The binder in this story covers a patch of helix and loop on a DUF3173 domain-containing protein from the Terrabacteria group. The surface mixes greasy phenylalanines and methionines with exposed backbone and positively charged side chains.

Target sequence: MAACAMVDKTDVQALGFSASKSADIIRTAKRLMVSRGFGFYGSRKVGRVPASAVAEIIGVDPSGAHDAQGE

Starting design, a helical minibinder of 89 residues: SSPAALLSPRQRETLREIAPGFAEYLKRNPSKRRRLRRASRSGRRAAARAARRLVYSFLGGSEEDAEEMRRRMPRPQAVVLAELTVRLL

The two are predicted to dock like this:
Amino acid sequence: MAACAMVDKTDVQALGFSASKSADIIRTAKRLMVSRGFGFYGSRKVGRVPASAVAEIIGVDPSGAHDAQGE
Amino acid sequence: SSPAALLSPRQRETLREIAPGFAEYLKRNPSKRRRLRRASRSGRRAAARAARRLVYSFLGGSEEDAEEMRRRMPRPQAVVLAELTVRLL
């Protein structure tokens, strides 16, 4: 249950991505959500996406990063 | 008939992923929580309208811009989201 978090640009930046790259990752996640039939993600004002959508893009779970300690 | 039957498995899974965060947001905003619960008791059309407006604010928008959400969130998605979320309240 708690593993299915919603994340935004700030959460992606916390993983070590630049502000610019983090914005790109969120934008890509939003486009993925639109392609899945959730057209409300086409709004420029929406910035919170499912962690699973971000994970598909970057290959790691942004909600369960465990502060990237690798343990 | 069933709104969930009109959604793909991926869409249903996605709504199950959104609903817990949306429920927590509503728990922190008691008047919004009551709005969704009352709407859901009134029927699916009311539930869908309330869910669209409230989830848009959770996702980063504002309720003042909710008309965009209406146009971009089909009724089956909104009904299923409302039903999943109310179960968590």
């Amino acid at each position: 249950m708690a593993a299915c978090a919603m994340v935004d640009k700030t959460d992606v930046q916390a993983l070590g991505f630049s502000a610019s790259k983090s914005a790109d990752i969120i934008r890509t996640a939003k486009r993925l959500m639109v392609s899945r039939g959730f057209g409300f993600y086409g709004s420029r004002k929406v910035g919170r996406v499912p962690a699973s959508a971000v994970a598909e893009i970057i290959g790691v779970d942004p909600s369960g990063a465990h502060d990237a300690q690798g343990e | 008939s069933s709104p969930a039957a009109l959604l793909s498995p991926r869409q249903r899974e996605t709504l199950r992923e959104i609903a817990p965060g949306f429920a927590e947001y509503l728990k922190r905003n008691p008047s919004k929580r009551r709005r969704l619960r009352r709407a859901s008791r009134s029927g699916r059309r009311a539930a869908a309208r309330a869910a669209r407006r409230l989830v848009y604010s959770f996702l980063g928008g504002s309720e003042e811009d909710a008309e965009e959400m209406r146009r971009r969130m089909p009724r089956p998605q909104a009904v299923v989201l409302a039903e999943l979320t109310v179960r968590l309240l």

All the structures and binding effects here are computed predictions, not measurements. Each round mutates the parent sequence, meaning the best binder so far, and is judged against it. Residues belong to the binder unless marked as the target's.

Round 1. In the model, does R49K+S62D+Q77M tighten or loosen the complex?

Prediction: It loosens the complex. D62, in a loop, gains a salt bridge to target K45, while position 49 makes no steady contact either way. In helix 5, M77 still rests against target F38 but lacks glutamine's hydrogen bond to the backbone of target G37. The contacts don't single out a culprit, and the parent stays.

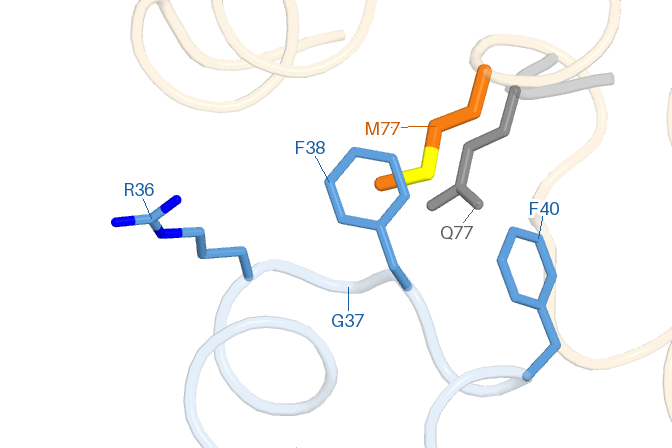
Q77M beside target G37 and F38, with the old side chain gray, the new one orange and target residues blue. Here and below, any dashes link polar atoms that lie close in one sampled model; only those that persist from model to model count as bonds in the text.

Round 2. For binding, is E17W+E68Y+R72L an upgrade or a downgrade?

Prediction: A large downgrade, with no reliable bound structure. In the parent, E17 hydrogen-bonds to target A51 and S52, R72 bonds to the backbone of target G39, and E68 grazes target S43. Tryptophan and leucine are poor substitutes for those polar links, which may explain the drop.

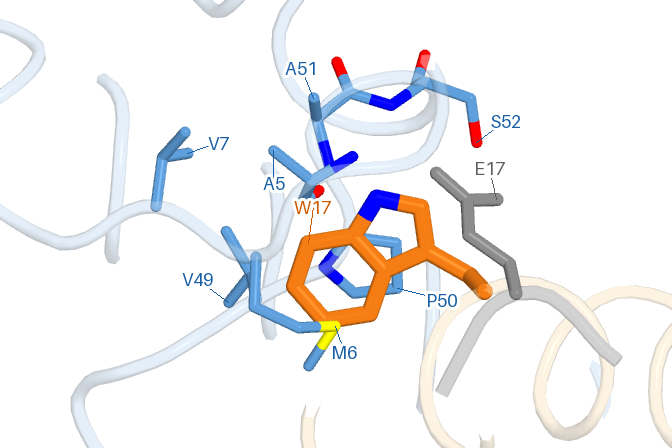
E17W, laid onto the parent's pose, near target P50, A51 and S52.

Round 3. Could F58W+L59A cost the binder some of its grip?

Prediction: Yes, the grip loosens sharply, and the binder's placement becomes uncertain. In the parent's helix 3, F58 lies against target M6 and R48, while L59 nestles among target F40, V46 and R48. Alanine probably underfills that space, and tryptophan may crowd the neighboring one.

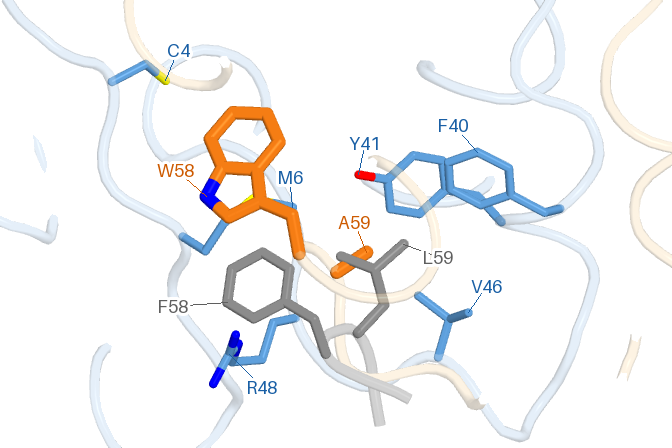
F58W+L59A among target M6, F40, V46 and R48.

Round 4. Does T14I+V55L tighten or loosen the modelled complex?

Prediction: It tightens the complex. In helix 1, T14 touches target M33 and F38, whereas the nonpolar I14 touches target R36 and F38. In helix 3, the longer L55 reaches target F40, where valine has no steady contact. R10 also gains a salt bridge to target E56. Better coverage of the aromatic rings is a plausible reason, though neither mutation is tested alone. This becomes the parent sequence.

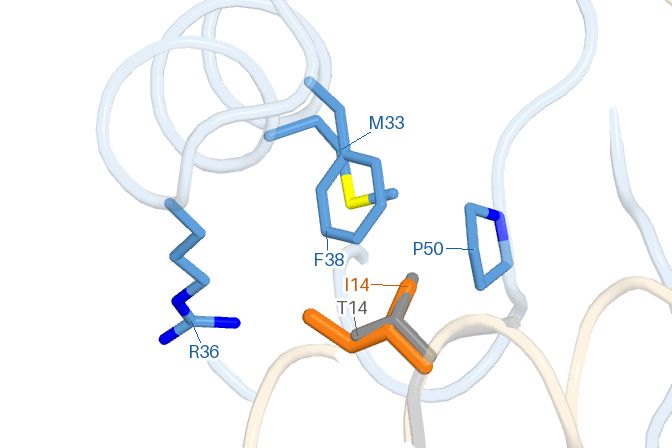
T14I beside target M33, R36 and F38.

Round 5. Is the E17N+G60S variant an upgrade or a downgrade?

Prediction: A steep downgrade, and the model cannot place the binder confidently. Asparagine may be too short to keep E17's hydrogen bond to target S52. G60 only brushes target K45, but its loop may need glycine's flexibility.

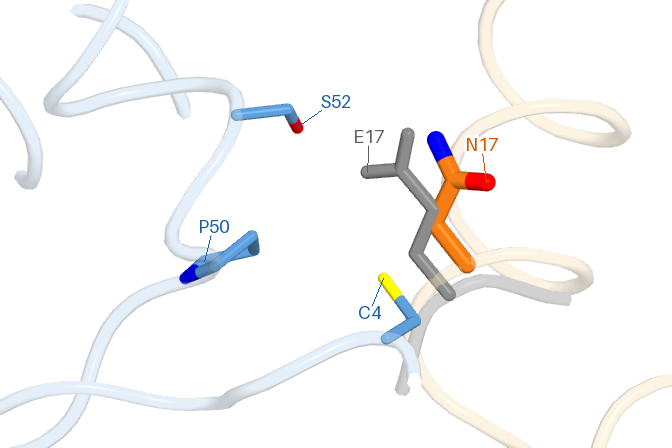
E17N near target C4, P50 and S52.

Round 6. Could G61E+D65L weaken the binder's hold?

Prediction: Yes, considerably. E61 loses glycine's faint contact with target K45, and L65 trades a salt bridge to that lysine for packing against target V46. E64 picks up the bridge, but Y56 loses its hydrogen bond to target S43, and L59 its packing against target R48. These loop mutations seem to unsettle helix 3 next door.

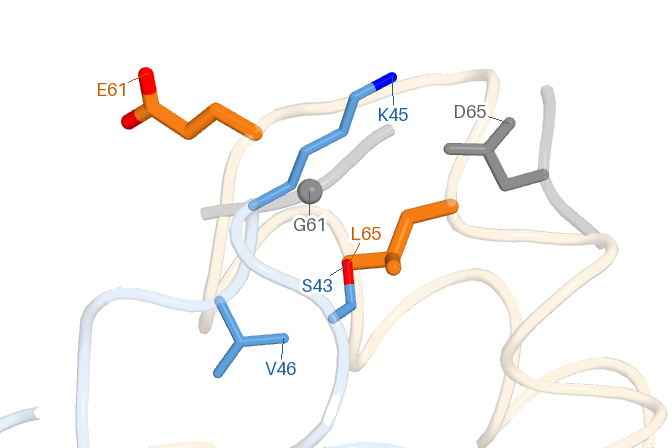
G61E+D65L near target S43, K45 and V46.

Round 7. Is the modelled complex tighter or looser with I18M+Y56Q?

Prediction: Much looser. Position 18, in helix 1, shifts its contact from target M6 to target F40. Y56 hydrogen-bonds to target S43 and leans on target V46, whereas Q56 merely skims target K45. Glutamine is polar too, but probably cannot match the ring's reach and broad surface.

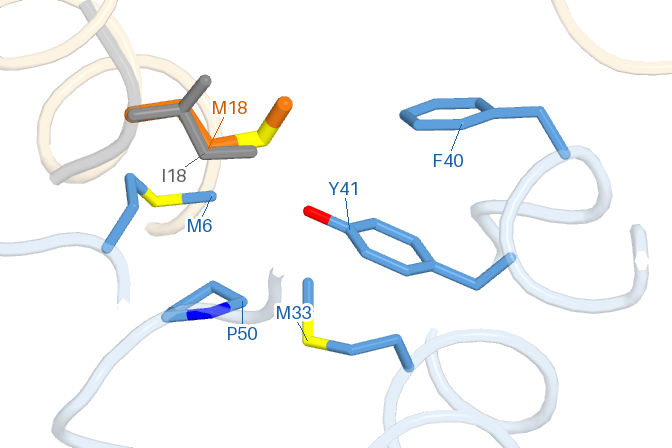
I18M among target M6, M33 and F40.

Round 8. For binding, is F58I+L59M+E68H a step up or a step down?

Prediction: A long step down, leaving no trustworthy pose. The parent's L59 fits among target F40, Y41, V46 and R48, and its backbone bonds to target G47 and R48. Positions 58 and 59 both stay hydrophobic, so shape may matter as much as greasiness, although H68 could also contribute.

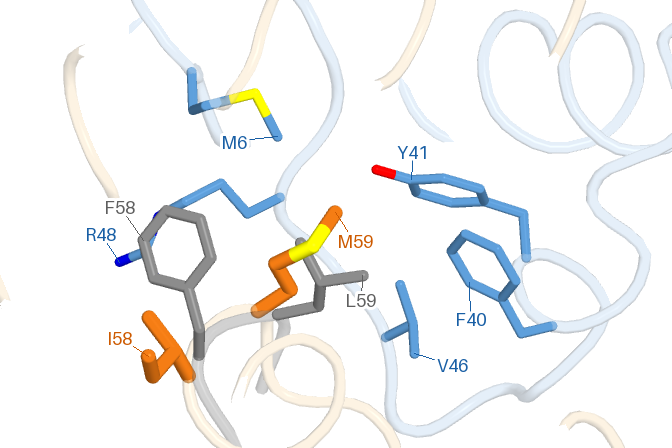
F58I+L59M, laid onto the parent's pose, among target M6, F40, V46 and R48.

Round 9. Could Q11S+I14F+R72I cost the binder some grip?

Prediction: Yes, a great deal, and the bound arrangement is unclear. In the parent, Q11 and R72 hydrogen-bond to the backbone of target R36 and G39, respectively. Serine is probably too short for that job, and isoleucine has no polar tip. Phenylalanine may also be too bulky beside target F38.

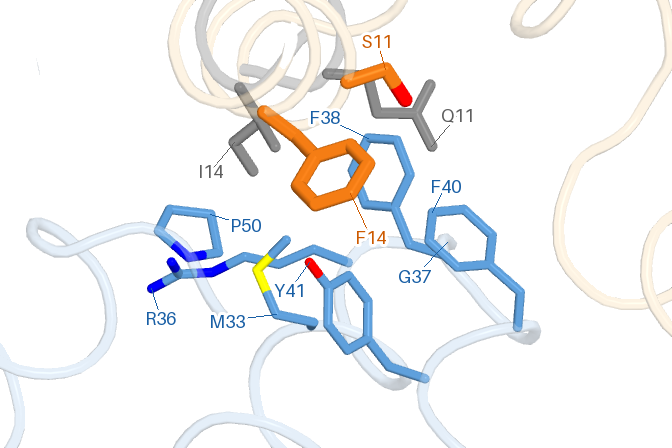
Q11S+I14F, laid onto the parent's pose, near target M33, R36 and F38.

Round 10. In the model, does L59F+D65T+R72K tighten or loosen the complex?

Prediction: It loosens it greatly, and no convincing structure emerges. F59 may overfill leucine's niche, T65 lacks the charge that pairs with target K45, and lysine may not reproduce arginine's contacts with target G39 and F40.

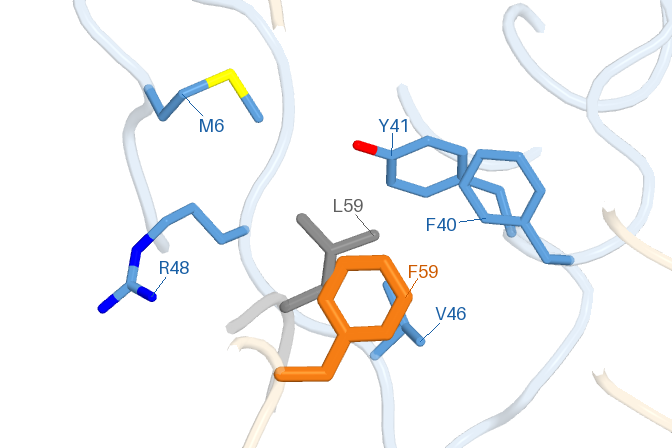
L59F, laid onto the parent's pose, among target F40, Y41, V46 and R48.

Round 11. Is E17Q+Q77V an upgrade or a downgrade?

Prediction: A major downgrade. Q17 keeps a hydrogen bond to target S52 but loses contact with target C4. V77 stays against target F38 without bonding to target G37. These changes look modest for such a drop. Perhaps glutamate's charge matters, since a carboxylate suits the backbone NH groups at the start of a target helix.

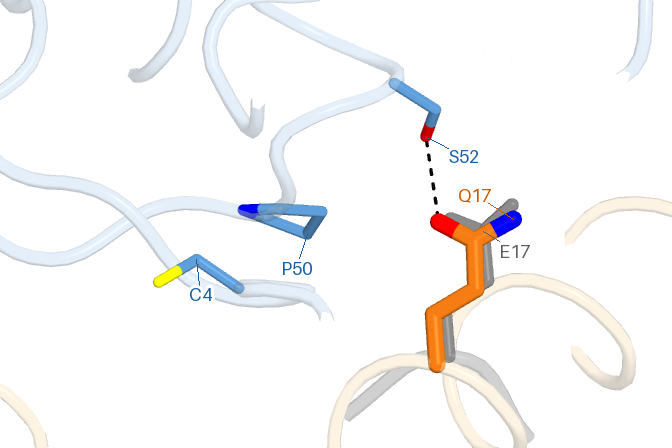
E17Q near target C4, P50 and S52.

Round 12. Could I18Y+L59D loosen the binder's grip?

Prediction: Yes, severely, and the model settles on no dependable pose. Aspartate brings a charge into leucine's largely nonpolar niche, where shedding water is likely costly. Tyrosine may also be too large for I18's place against target M6.

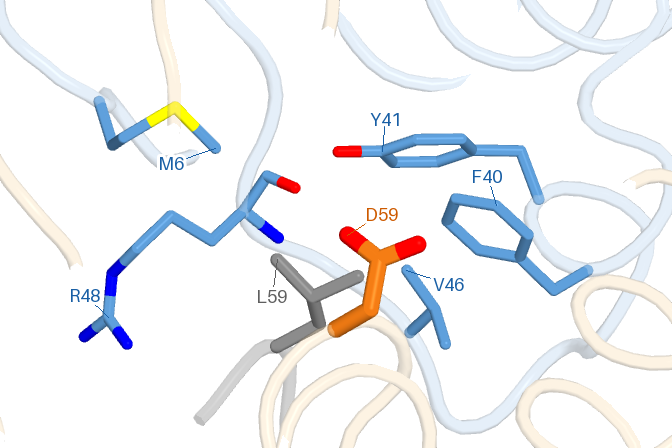
L59D, laid onto the parent's pose, among target F40, Y41, V46 and R48.

Round 13. Does L15V+R72L tighten or loosen the computed complex?

Prediction: It loosens the complex. V15, in helix 1, still touches target F38 with a smaller side chain. L72, in helix 4, still lies against target G39 and F40, but arginine's hydrogen bond is gone. That loss or thinner packing at position 15 could be responsible.

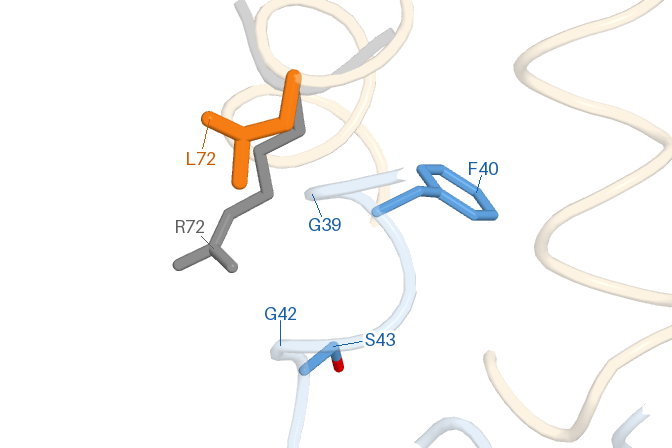
R72L beside target G39 and F40.

Round 14. For binding, is Q11T+F58H+D65Y an upgrade or a downgrade?

Prediction: A big downgrade, with the binder's position left in doubt. Threonine may fall short of the backbone of target R36, histidine offers target M6 a more polar ring, and tyrosine cannot form a salt bridge with target K45.

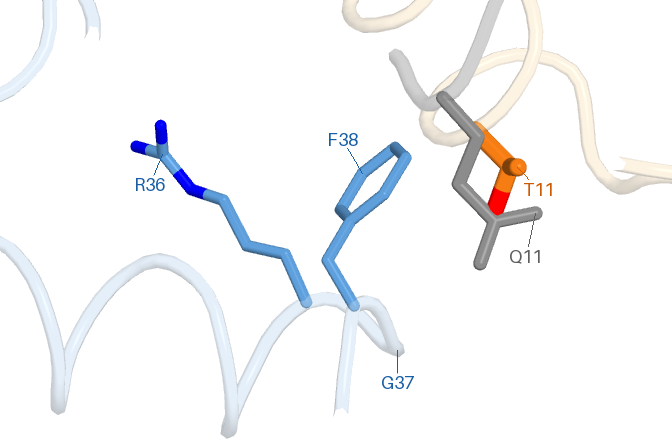
Q11T near target R36, G37 and F38.

Round 15. Could L15V+Q77L cost the binder some of its hold?

Prediction: Yes, much of it. Both new side chains touch target F38, but the hydrogen bond to target G37 disappears. Q11 shifts its packing from target F38 to target R36, and R72 comes off target F40, while I18 and Y56 gain contacts with those rings. The rearranged surface apparently fits less well.

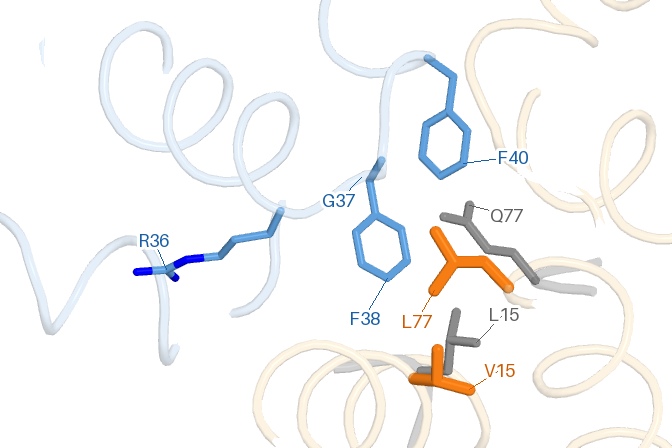
L15V+Q77L around target G37, F38 and F40.

Round 16. In the model, does R10E+R28E+Q77M tighten or loosen the complex?

Prediction: It tightens the complex. R10, in helix 1, pairs with target E56 but sits near the like charge of target R36. E10 gives up that pairing and forms a salt bridge with the arginine instead. Position 28 has no steady contact before or after, and M77 keeps against target F38 while losing the bond to target G37. Turning repulsion into attraction is an appealing explanation, but no variant isolates it. All three mutations join the parent sequence.

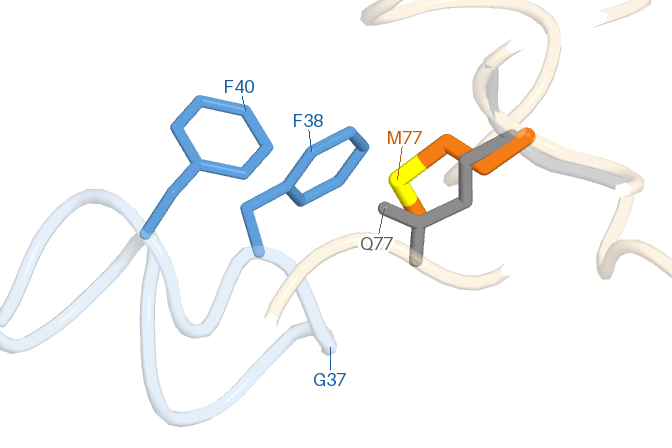
Q77M beside target G37, F38 and F40.

Round 17. Is P20A+S62D an upgrade or a downgrade?

Prediction: An upgrade. Neither old residue steadily contacts the target, and A20 and D62 only graze target A5 and K45, respectively. Elsewhere, I14 gains contact with target M33, and R72 bonds to target G39 and touches target G42, while E10 loses packing against target R36 but keeps its salt bridge. Alanine may steady helix 1 and aspartate may suit the nearby lysine, though such faint contacts don't settle it. Both mutations are kept.

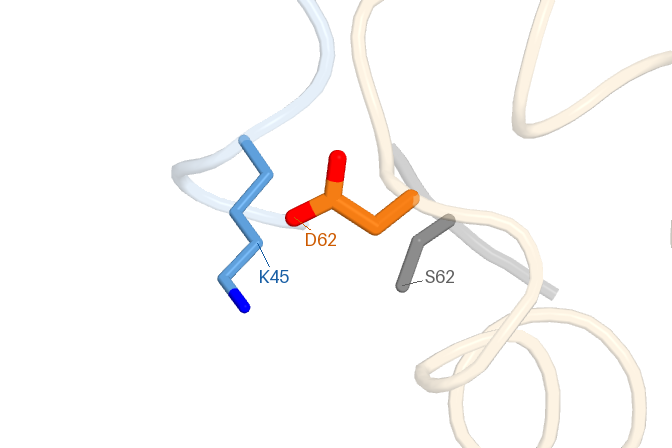
S62D near target K45.

The best design carries R10E+T14I+P20A+R28E+V55L+S62D+Q77M. It is predicted to bind far better than the starting design, with a confidently modelled interface.

Final sequence: SSPAALLSPEQREILREIAAGFAEYLKENPSKRRRLRRASRSGRRAAARAARRLLYSFLGGDEEDAEEMRRRMPRPMAVVLAELTVRLL

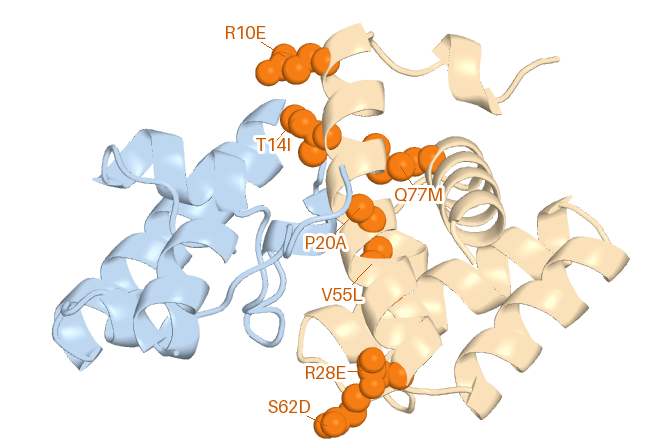
The whole final complex, with the target pale blue, the binder pale orange and the mutated side chains as orange spheres.

So what does this target want? The predictions favor a closely fitted hydrophobic center: I14, L15 and M77 around target F38; L55, M69 and M73 on target F40; I18 and F58 on target M6; and leucine at position 59, in the niche formed by target F40, Y41, V46 and R48. Around that center, they favor side chains long enough to make hydrogen bonds, with Q11, E17, Y56 and R72 reaching target R36, S52, S43 and G39, respectively. Acidic residues suit the positive rim, with E10 facing target R36 and D65 facing target K45.

The predictions argue against changing the shape or charge of L59, or replacing E17, F58, D65 or R72. Every variant that does so fares worse, though always alongside other mutations. That caveat matters: S62D and Q77M first appear in a losing variant, yet both end up in the best design.